Target, a DRBM domain-containing protein from an unclassified Peniophora: MSEQVPKFSDSIDYIVRLHNYLSRIKQVDKFEWVCSVSGAANNHIHTAQAKLNGEVIAIGTGSARNVAKRLAAYDALSKLEPGQLV

Starting nanobody, numbered sequentially along the chain: QVQLVESGGGSVQAGGSLRLSCAASGSIFGFNAMGWYRQAPGKQRELVAAIGLLGSTKYADFVKGRFTISRDNAKNTVYLQMNSLKPEDTAVYYCKARNVSTTRGYREYDYWGQGTQVTVSS

This is the structural model for those sequences.
């Protein structure tokens, strides 16, 4: 992969960016988060699924719910925004 | 395993048209945004057009409305309709897909087709 491809950045609010993008394309009403927790009592793994029209389009995992959601939002944006190829 | 198979290249006279196809084998789960790049001899590979999962598009400035990218998700195929072709469009055209894995941090993978030659003679 070219190193010019945008990388995941801790300074970017991908959850807000995803919402803004979905609003621009009028898909917010068809979007939902499905979140779950698994793992041992002192080592929980959070999973966030981004669903659009009932279909999971992106998944993220992490040590906290918002960590998982931010990764899933990044994944969703990489699928929806054609500029992610550049 | 993921494979991208391009077709539709060839030789045409200036002003002519070609339609490129890129079929993706395997699961579309890892194929989100797809697109076309081109590379002429001695030049860097450059974006021609890209299309997102829901059909949003981006075109390079040099396309100027002459090319249209589309996709058929049921067939896992992207198309590039090229009209009003010019000699400067002569290049190898590559299909690209990017996969991103975010379940243990993130990793980005680019998948490229082997390319199809487009030659436009004056």
């Amino acid at each position: 992969m070219s190193e010019q491809v945008p990388k995941f950045s801790d300074s970017i609010d991908y959850i807000v960016r995803l919402h803004n993008y979905l609003s621009r394309i009028k898909q917010v009403d068809k979007f939902e988060w499905v979140c779950s927790v698994s793992g041992a009592a002192n080592n929980h793994i959070h999973t966030a699924q981004a669903k659009l029209n009932g279909e999971v389009i992106a998944i993220g995992t992490g040590s906290a719910r918002n960590v998982a959601k931010r990764l899933a939002a990044y994944d969703a944006l990489s699928k929806l925004e054609p500029g992610q190829l550049v | 395993q993921v494979q991208l198979v391009e077709s539709g290249g060839g030789s045409v006279q200036a002003g002519g048209s070609l339609r490129l196809s890129c079929a993706a084998s395997g699961s579309i789960f890892g194929f989100n945004a797809m697109g076309w790049y081109r590379q002429a001899p001695g030049k860097q590979r450059e974006l021609v057009a890209a299309i997102g999962l829901l059909g949003s598009t981006k075109y390079a400035d040099f396309v100027k409305g002459r090319f249209t990218i589309s996709r058929d998700n049921a067939k896992n195929t992207v198309y590039l309709q090229m009209n009003s072709l010019k000699p400067e469009d002569t290049a190898v055209y590559y299909c690209k897909a990017r996969n991103v894995s975010t379940t243990r941090g993130y990793r980005e993978y680019d998948y490229w087709g082997q390319g199809t030659q487009v030659t436009v003679s004056s």

All structures and effects on binding described here were computed, not measured.

## Variant 1

According to the model, M34V, L53Q, K96W and T102Y together likely diminished binding. In the starting template, binder Leu53, Lys96 and Thr102 hydrogen-bonded to the target backbone at Lys79, Leu85 and Ile59, respectively, while Met34 only grazed target Leu85. The variant could not be placed reliably. Aromatic rings at 96 and 102 may have disrupted two of those polar contacts.

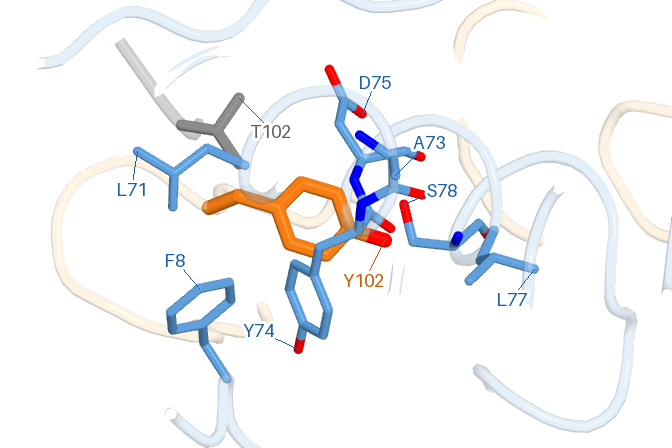
T102Y overlaid on the template pose near target Leu71 and Asp75, with the old side chain gray, the new one orange and target residues blue. These views use one predicted model apiece and draw its polar contacts as dashes; a bond that most other predictions lack is treated as absent in the text.

## Variant 2

Following A50E and S56F, the complex showed impaired predicted binding. Both CDR2 residues had rested against target Pro82, and Ser56 had also hydrogen-bonded to target Tyr21. No dependable pose emerged, perhaps because a charge and a large ring suited this mostly nonpolar patch less well than two small side chains.

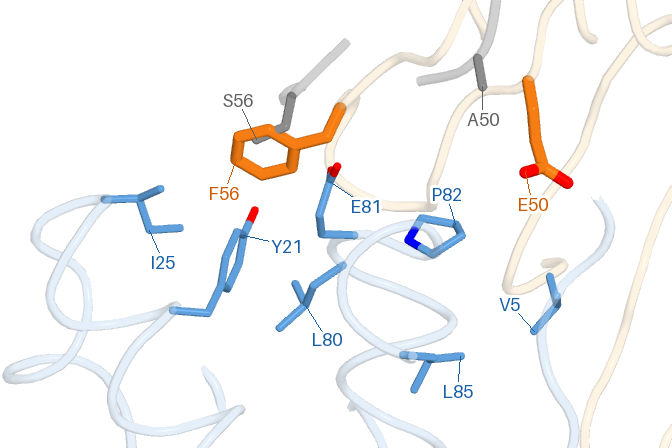
S56F and A50E near target Tyr21, Pro82 and Leu85.

## Variant 3

Introducing A50L and Y106F brought no real shift in predicted binding, and the template was kept. Binder Leu50 still touched target Pro82 but exchanged Leu85 for Val86. Binder Phe106, lacking the hydroxyl, lost a hydrogen bond to the backbone of target Phe8 but reached Leu71 and Tyr74. Binder Thr102 also gained bonds to target Thr61, so gains and losses may have cancelled.

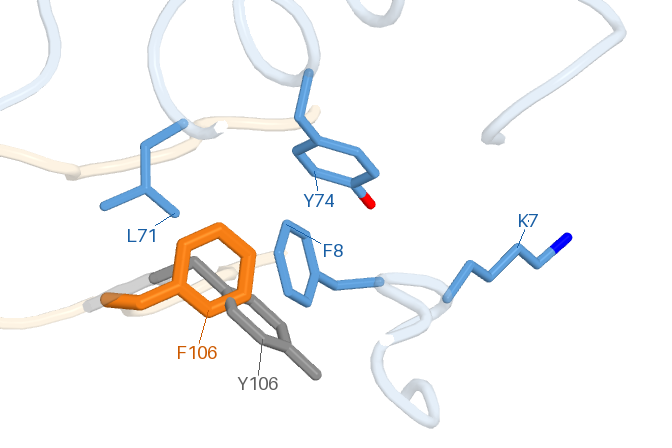
Y106F beside target Phe8, Leu71 and Tyr74.

## Variant 4

N32D and S56Y rendered the modelled binder less sticky toward the target. Binder Asn32 had lain against target Lys79, where an aspartate might seem attractive, but there was no trustworthy pose to reveal a salt bridge. A bulky ring replacing binder Ser56 may again have been costly.

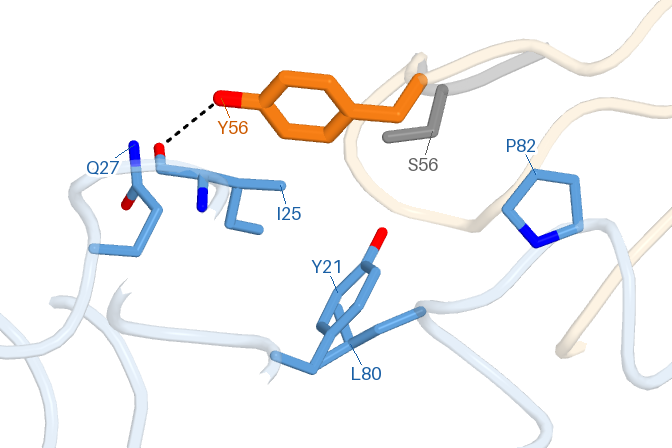
S56Y near target Tyr21, Leu80 and Pro82.

## Variant 5

The variant with A33D and T103S was compared with the template, and its predicted binding was judged worse. Binder Ala33 had contacted target Leu85, and binder Thr103 target Thr61. The new arrangement was uncertain, but a carboxylate beside a leucine or the loss of threonine's methyl group could each have hurt.

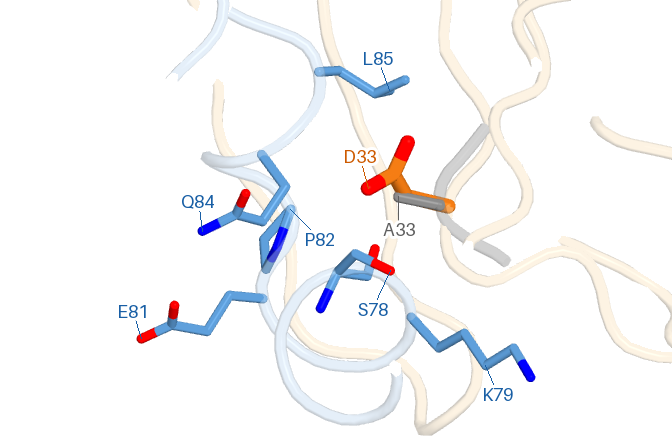
A33D overlaid on the template pose near target Lys79, Pro82 and Leu85.

## Variant 6

From what the model said, R104P and Y106I likely enhanced binding greatly, and this variant became the template. Binder Ile106 gave up tyrosine's hydrogen bond but nestled among target Pro6, Phe8, Leu71 and Tyr74. Binder Pro104, like the arginine, only skimmed target Thr61. Nearby, binder Thr102 gained a backbone bond to Thr61 and binder Thr103 reached target Ile59 and Gly60, although binder Ala33 left target Leu85.

A branched aliphatic side chain plausibly suited the hydrophobic patch, and proline may have stiffened CDR3 against the target strand. Neither substitution was tested alone.

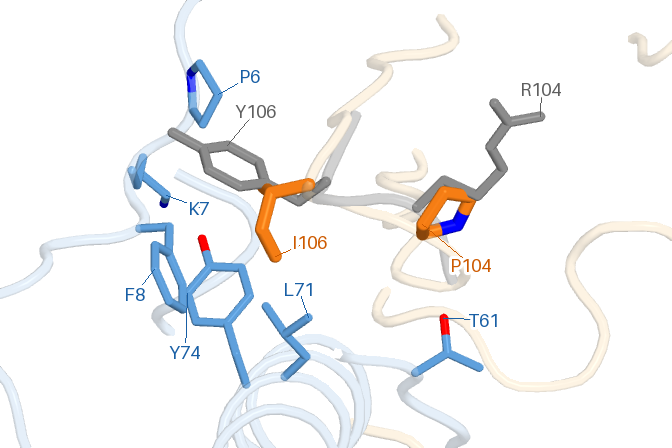
Y106I and R104P with target Phe8, Thr61, Leu71 and Tyr74.

## Variant 7

Following R98H and Y109H, the complex showed improved predicted binding, and both were carried forward. Binder His98 kept arginine's contacts with target Lys7 and Leu85 without setting a full positive charge beside the lysine. Binder His109 dropped tyrosine's contacts with target Met1 and Glu3. Meanwhile, binder Asp110 formed a salt bridge with Lys7, and binder Tyr37 met target Val86. Relief of charge repulsion was a plausible explanation.

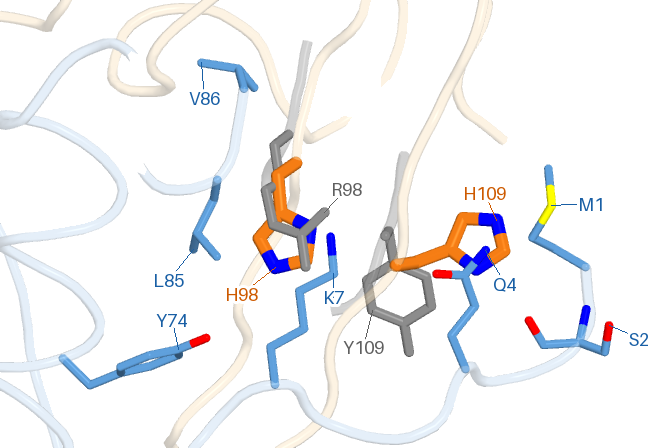
R98H and Y109H near target Met1, Lys7 and Leu85.

## Variant 8

Introducing M34L, G52Y, L54V and S56F produced a steep decline in predicted binding, with no reliable pose. Binder Gly52 had sat just off target Lys79, Leu80 and Pro82, so rings at 52 and 56 may have crowded CDR2. Valine might also have fallen short of target Gln27, Leu52 and Leu80, which binder Leu54 had reached. Binder Met34 had made little contact.

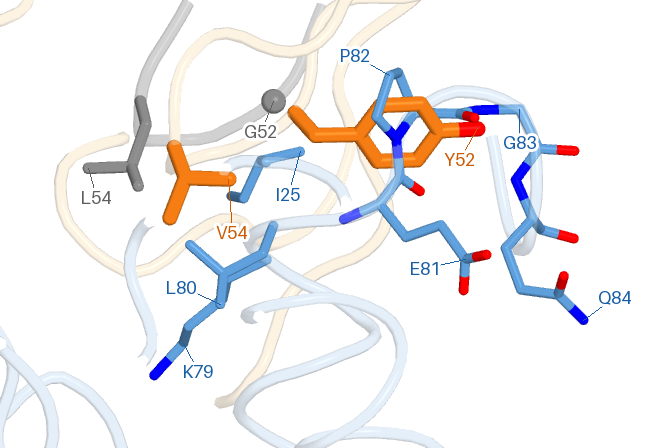
L54V and G52Y overlaid on the template pose near target Lys79, Leu80 and Pro82.

## Variant 9

F31Y, L54T, S56A and Y111V left the binder far less sticky in the prediction. Binder Phe31, Leu54 and Ser56 had lined the target surface around Lys79, Leu80 and Pro82, whereas binder Tyr111 had no lasting contact. The model found no convincing placement. A shorter, more polar residue at 54 was one possible cause among several.

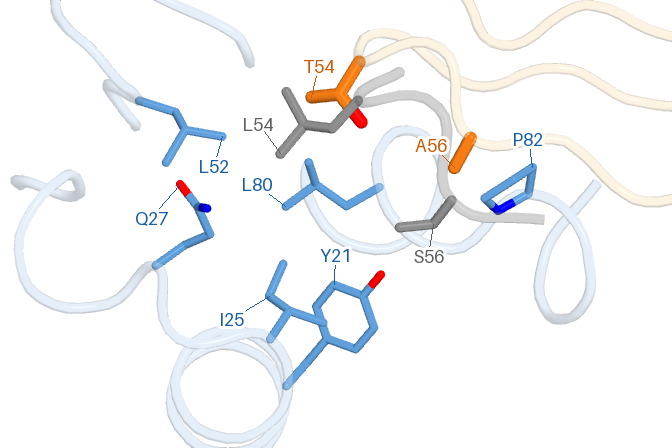
L54T and S56A near target Gln27, Leu52, Leu80 and Pro82.

## Variant 10

When the variant with G35L, S56L, G105L and H109T was set against the template, its computed binding was much worse. Binder Leu35 gained contact with target Val86, but binder Tyr37 lost it. Binder Leu56 only brushed target Pro82, and binder Lys58 and Ala33 came away from target Pro82 and Lys79. Positions 105 and 109 held no stable contact. The added bulk may have loosened neighbouring packing.

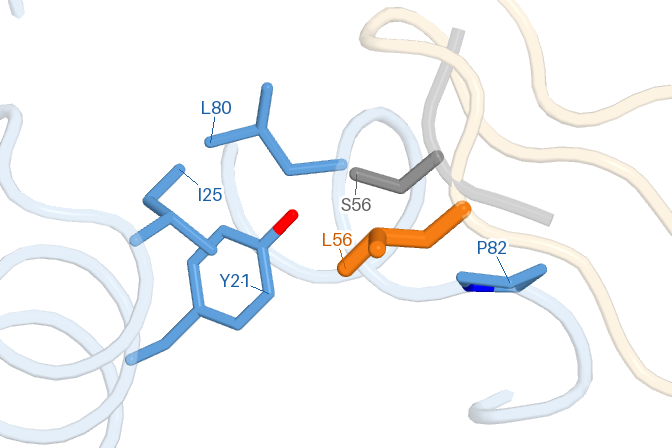
S56L near target Tyr21, Ile25, Leu80 and Pro82.

## Variant 11

By the model's account, S56G, H98R, I106Y and H109Y likely diminished binding sharply. Three of these restored starting residues. Binder Arg98 again put a positive charge near target Lys7, whose salt bridge with binder Asp110 vanished. Binder Tyr106 missed target Tyr74, binder Glu108 lost its bond to the backbone of target Phe8, and binder Gly56 scarcely reached target Pro82. This fitted the earlier inferences about charge and shape without isolating either.

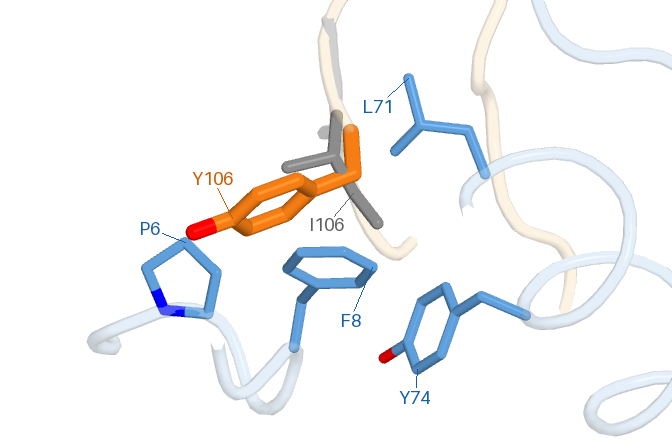
I106Y among target Pro6, Phe8, Leu71 and Tyr74.

## Variant 12

After L53F and S56G, the complex showed severely impaired predicted binding and had no well-defined pose. Binder Leu53 had touched target Ile57, Lys79 and Leu80, and binder Ser56 had leaned on target Pro82. Glycine may have made CDR2 too flexible, though the pair could not be separated here.

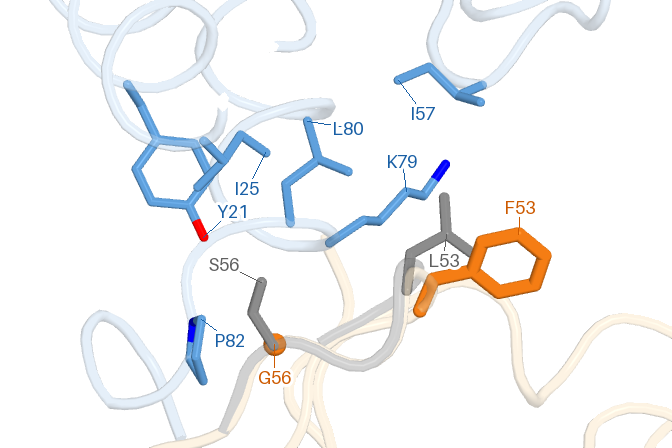
L53F and S56G overlaid on the template pose near target Ile57, Lys79 and Pro82.

## Variant 13

Introducing F29S, G52A, L53F and L54Y gave an improvement in predicted binding and a new template. Binder Ala52 settled against target Leu80, Glu81 and Pro82, apparently filling space that glycine had left. Binder Tyr54 hydrogen-bonded to target Glu55 and lay against Ile57, Lys79 and Leu80. The backbones of binder Phe53 and Tyr54 both bonded to that of Lys79, while position 29 stayed out of contact.

The pose shifted, giving binder Asn32 hydrogen bonds to target Asp75 and Ser78 as binder Phe31, Ala33 and Ser56 lost packing. L53F had also appeared in variant 12, a reminder that a substitution cannot be judged from one combination.

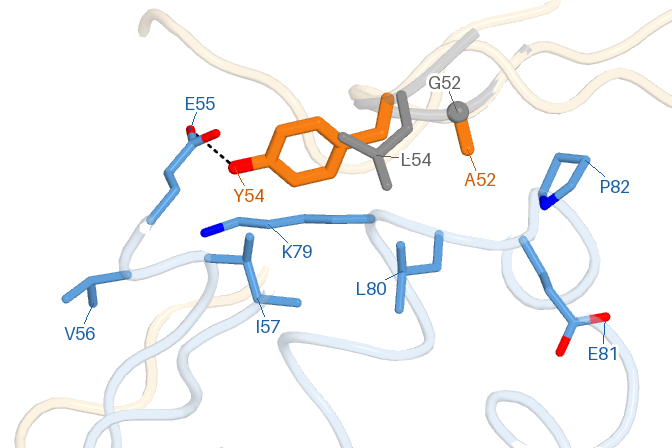
L54Y and G52A near target Glu55, Lys79 and Pro82, with the old binder overlaid on the new pose.

## Variant 14

Y54L and S101I rendered the modelled binder about as sticky as before, so the template stayed. Binder Leu54 lost the hydrogen bond to target Glu55 but kept the packing and the backbone bond to target Lys79. Position 101 made no consistent contact either way. The Glu55 bond therefore seemed dispensable.

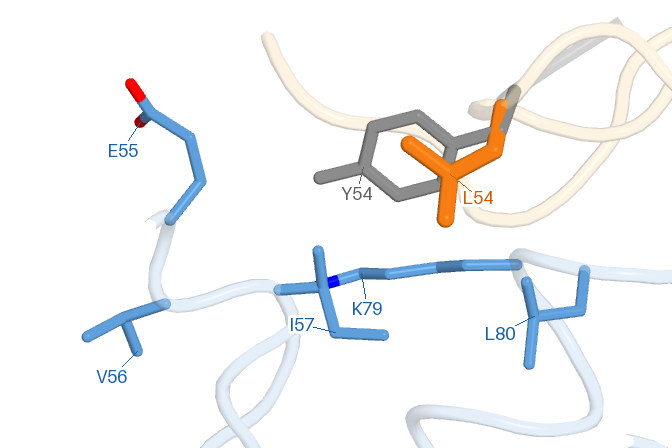
Y54L beside target Glu55, Ile57, Lys79 and Leu80.

## Variant 15

The variant with N32F, A50L, S56K and G105K was judged far worse than the template in predicted binding, and could not be positioned with confidence. Phenylalanine could not supply binder Asn32's side-chain hydrogen bonds to target Asp75 and Ser78, and the lysines added bulk and charge where contact had been slight. A50L, tolerated in variant 3, was a less likely cause.

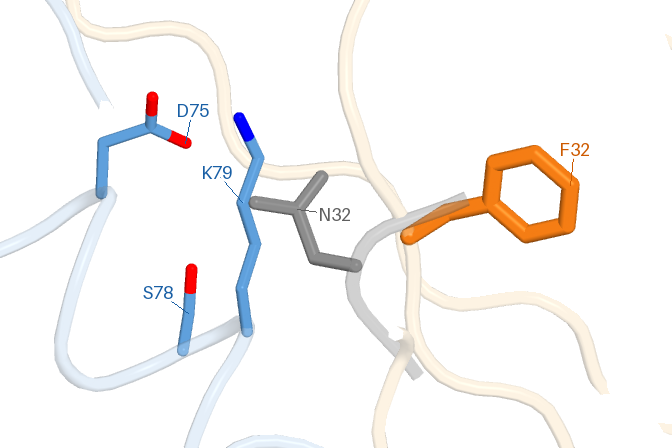
N32F overlaid on the template pose near target Asp75, Ser78 and Lys79.

## Variant 16

The model indicated that A50Y and D110E likely weakened binding greatly. Binder Ala50 had sat against target Pro82, where a tyrosine may have been too large. Binder Asp110 by now only grazed target Gln4 and Lys7, but without a credible pose its lengthening could not be ruled out as a cause.

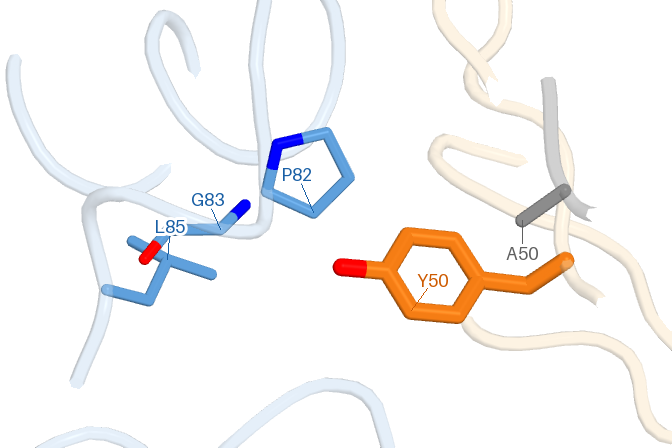
A50Y near target Pro82, Gly83 and Leu85.

## Variant 17

Following Y54R, T102S, G105I and E108P, the complex showed much poorer predicted binding and no settled pose. Binder Glu108 had hydrogen-bonded to target Tyr74 and the backbone of Lys7 and Phe8, a network that proline could not reproduce. Serine may also have weakened binder Thr102's packing against target Leu71, while position 54 gained a charge near target Lys79 and position 105 lost glycine's flexibility.

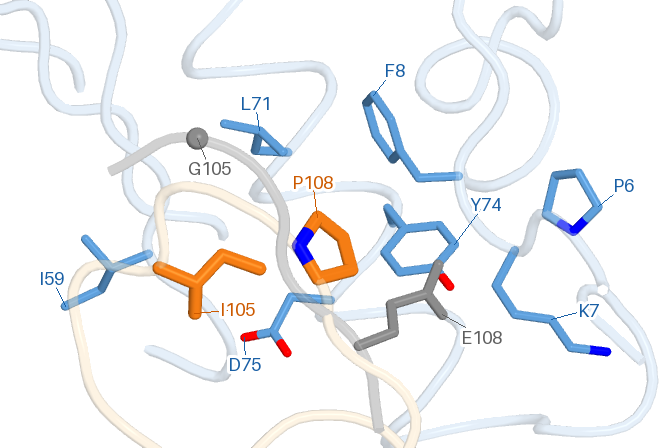
E108P and G105I near target Lys7, Phe8, Leu71 and Tyr74.

## Variant 18

Introducing N32L, Y54P, S56V and E108R led to a large drop in predicted binding, leaving the geometry uncertain. Arginine reversed binder Glu108's charge next to target Lys7, and leucine removed binder Asn32's polar group. Proline, which lacks a backbone NH, may have broken position 54's bond to target Lys79. Binder Ser56 had been in only marginal contact.

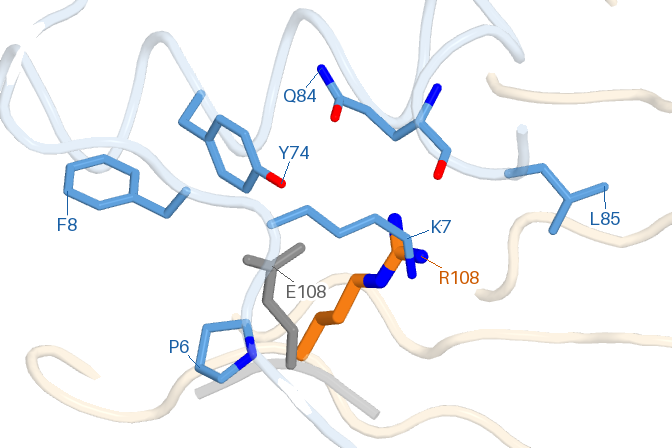
E108R overlaid on the template pose near target Lys7, Phe8 and Tyr74.

## Variant 19

Y54F and G105E made the binder less sticky in the model. Binder Phe54 lost only the bond to target Glu55, as leucine had without penalty. Binder Glu105 found no steady partner, while binder Thr103 left target Ile59 and binder Thr102 touched target Asp75. This suggested, without proving it, that replacing the glycine disturbed CDR3.

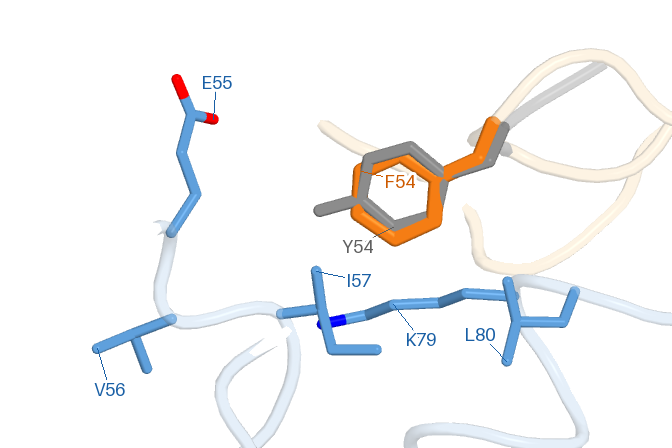
Y54F beside target Glu55, Ile57, Lys79 and Leu80.

## What the predictions favored

The best design was variant 13, predicted to bind far better than the start. It carried F29S, G52A, L53F, L54Y, R98H, R104P, Y106I and Y109H.

Final sequence: QVQLVESGGGSVQAGGSLRLSCAASGSISGFNAMGWYRQAPGKQRELVAAIAFYGSTKYADFVKGRFTISRDNAKNTVYLQMNSLKPEDTAVYYCKAHNVSTTPGIREHDYWGQGTQVTVSS

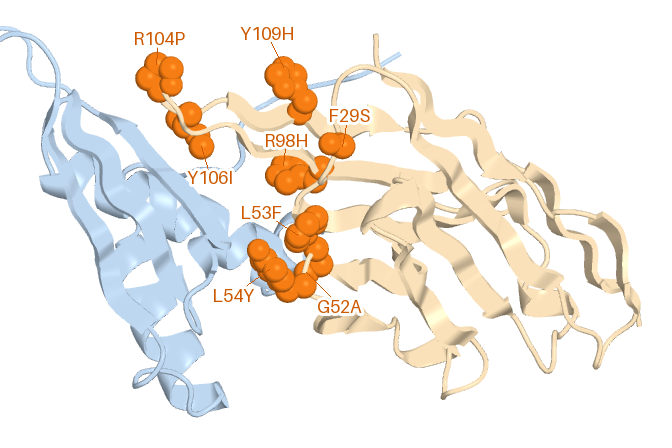
The final complex, with the target pale blue, the binder pale orange and side chains that differ from the start as orange spheres.

In the binder's CDR3, the predictions favored isoleucine at 106, against target Phe8, Leu71 and Tyr74, together with proline at 104. Binder Thr102 and Thr103 held the target strand from Ile59 to Thr61, and binder Glu108 bonded to the target backbone at Lys7 and Phe8. Near that lysine, designs with histidine at 98 and 109 fared better than those with arginine and tyrosine.

In CDR1 and CDR2, they favored polar Asn32 facing target Asp75 and Ser78, and small residues at 50 and 52 against target Pro82. Binder positions 53 and 54 supplied backbone bonds to target Lys79, with a sizeable hydrophobic side chain, tyrosine or leucine, serving at 54.

The predictions argued against aromatic rings at binder positions 50 and 52, added positive charge near target Lys7, and removing the hydrogen-bonding groups of binder Asn32 or Glu108. Every variant that replaced binder Ser56 or Gly105 also fared worse. Although neither was changed alone, both looked best left in place.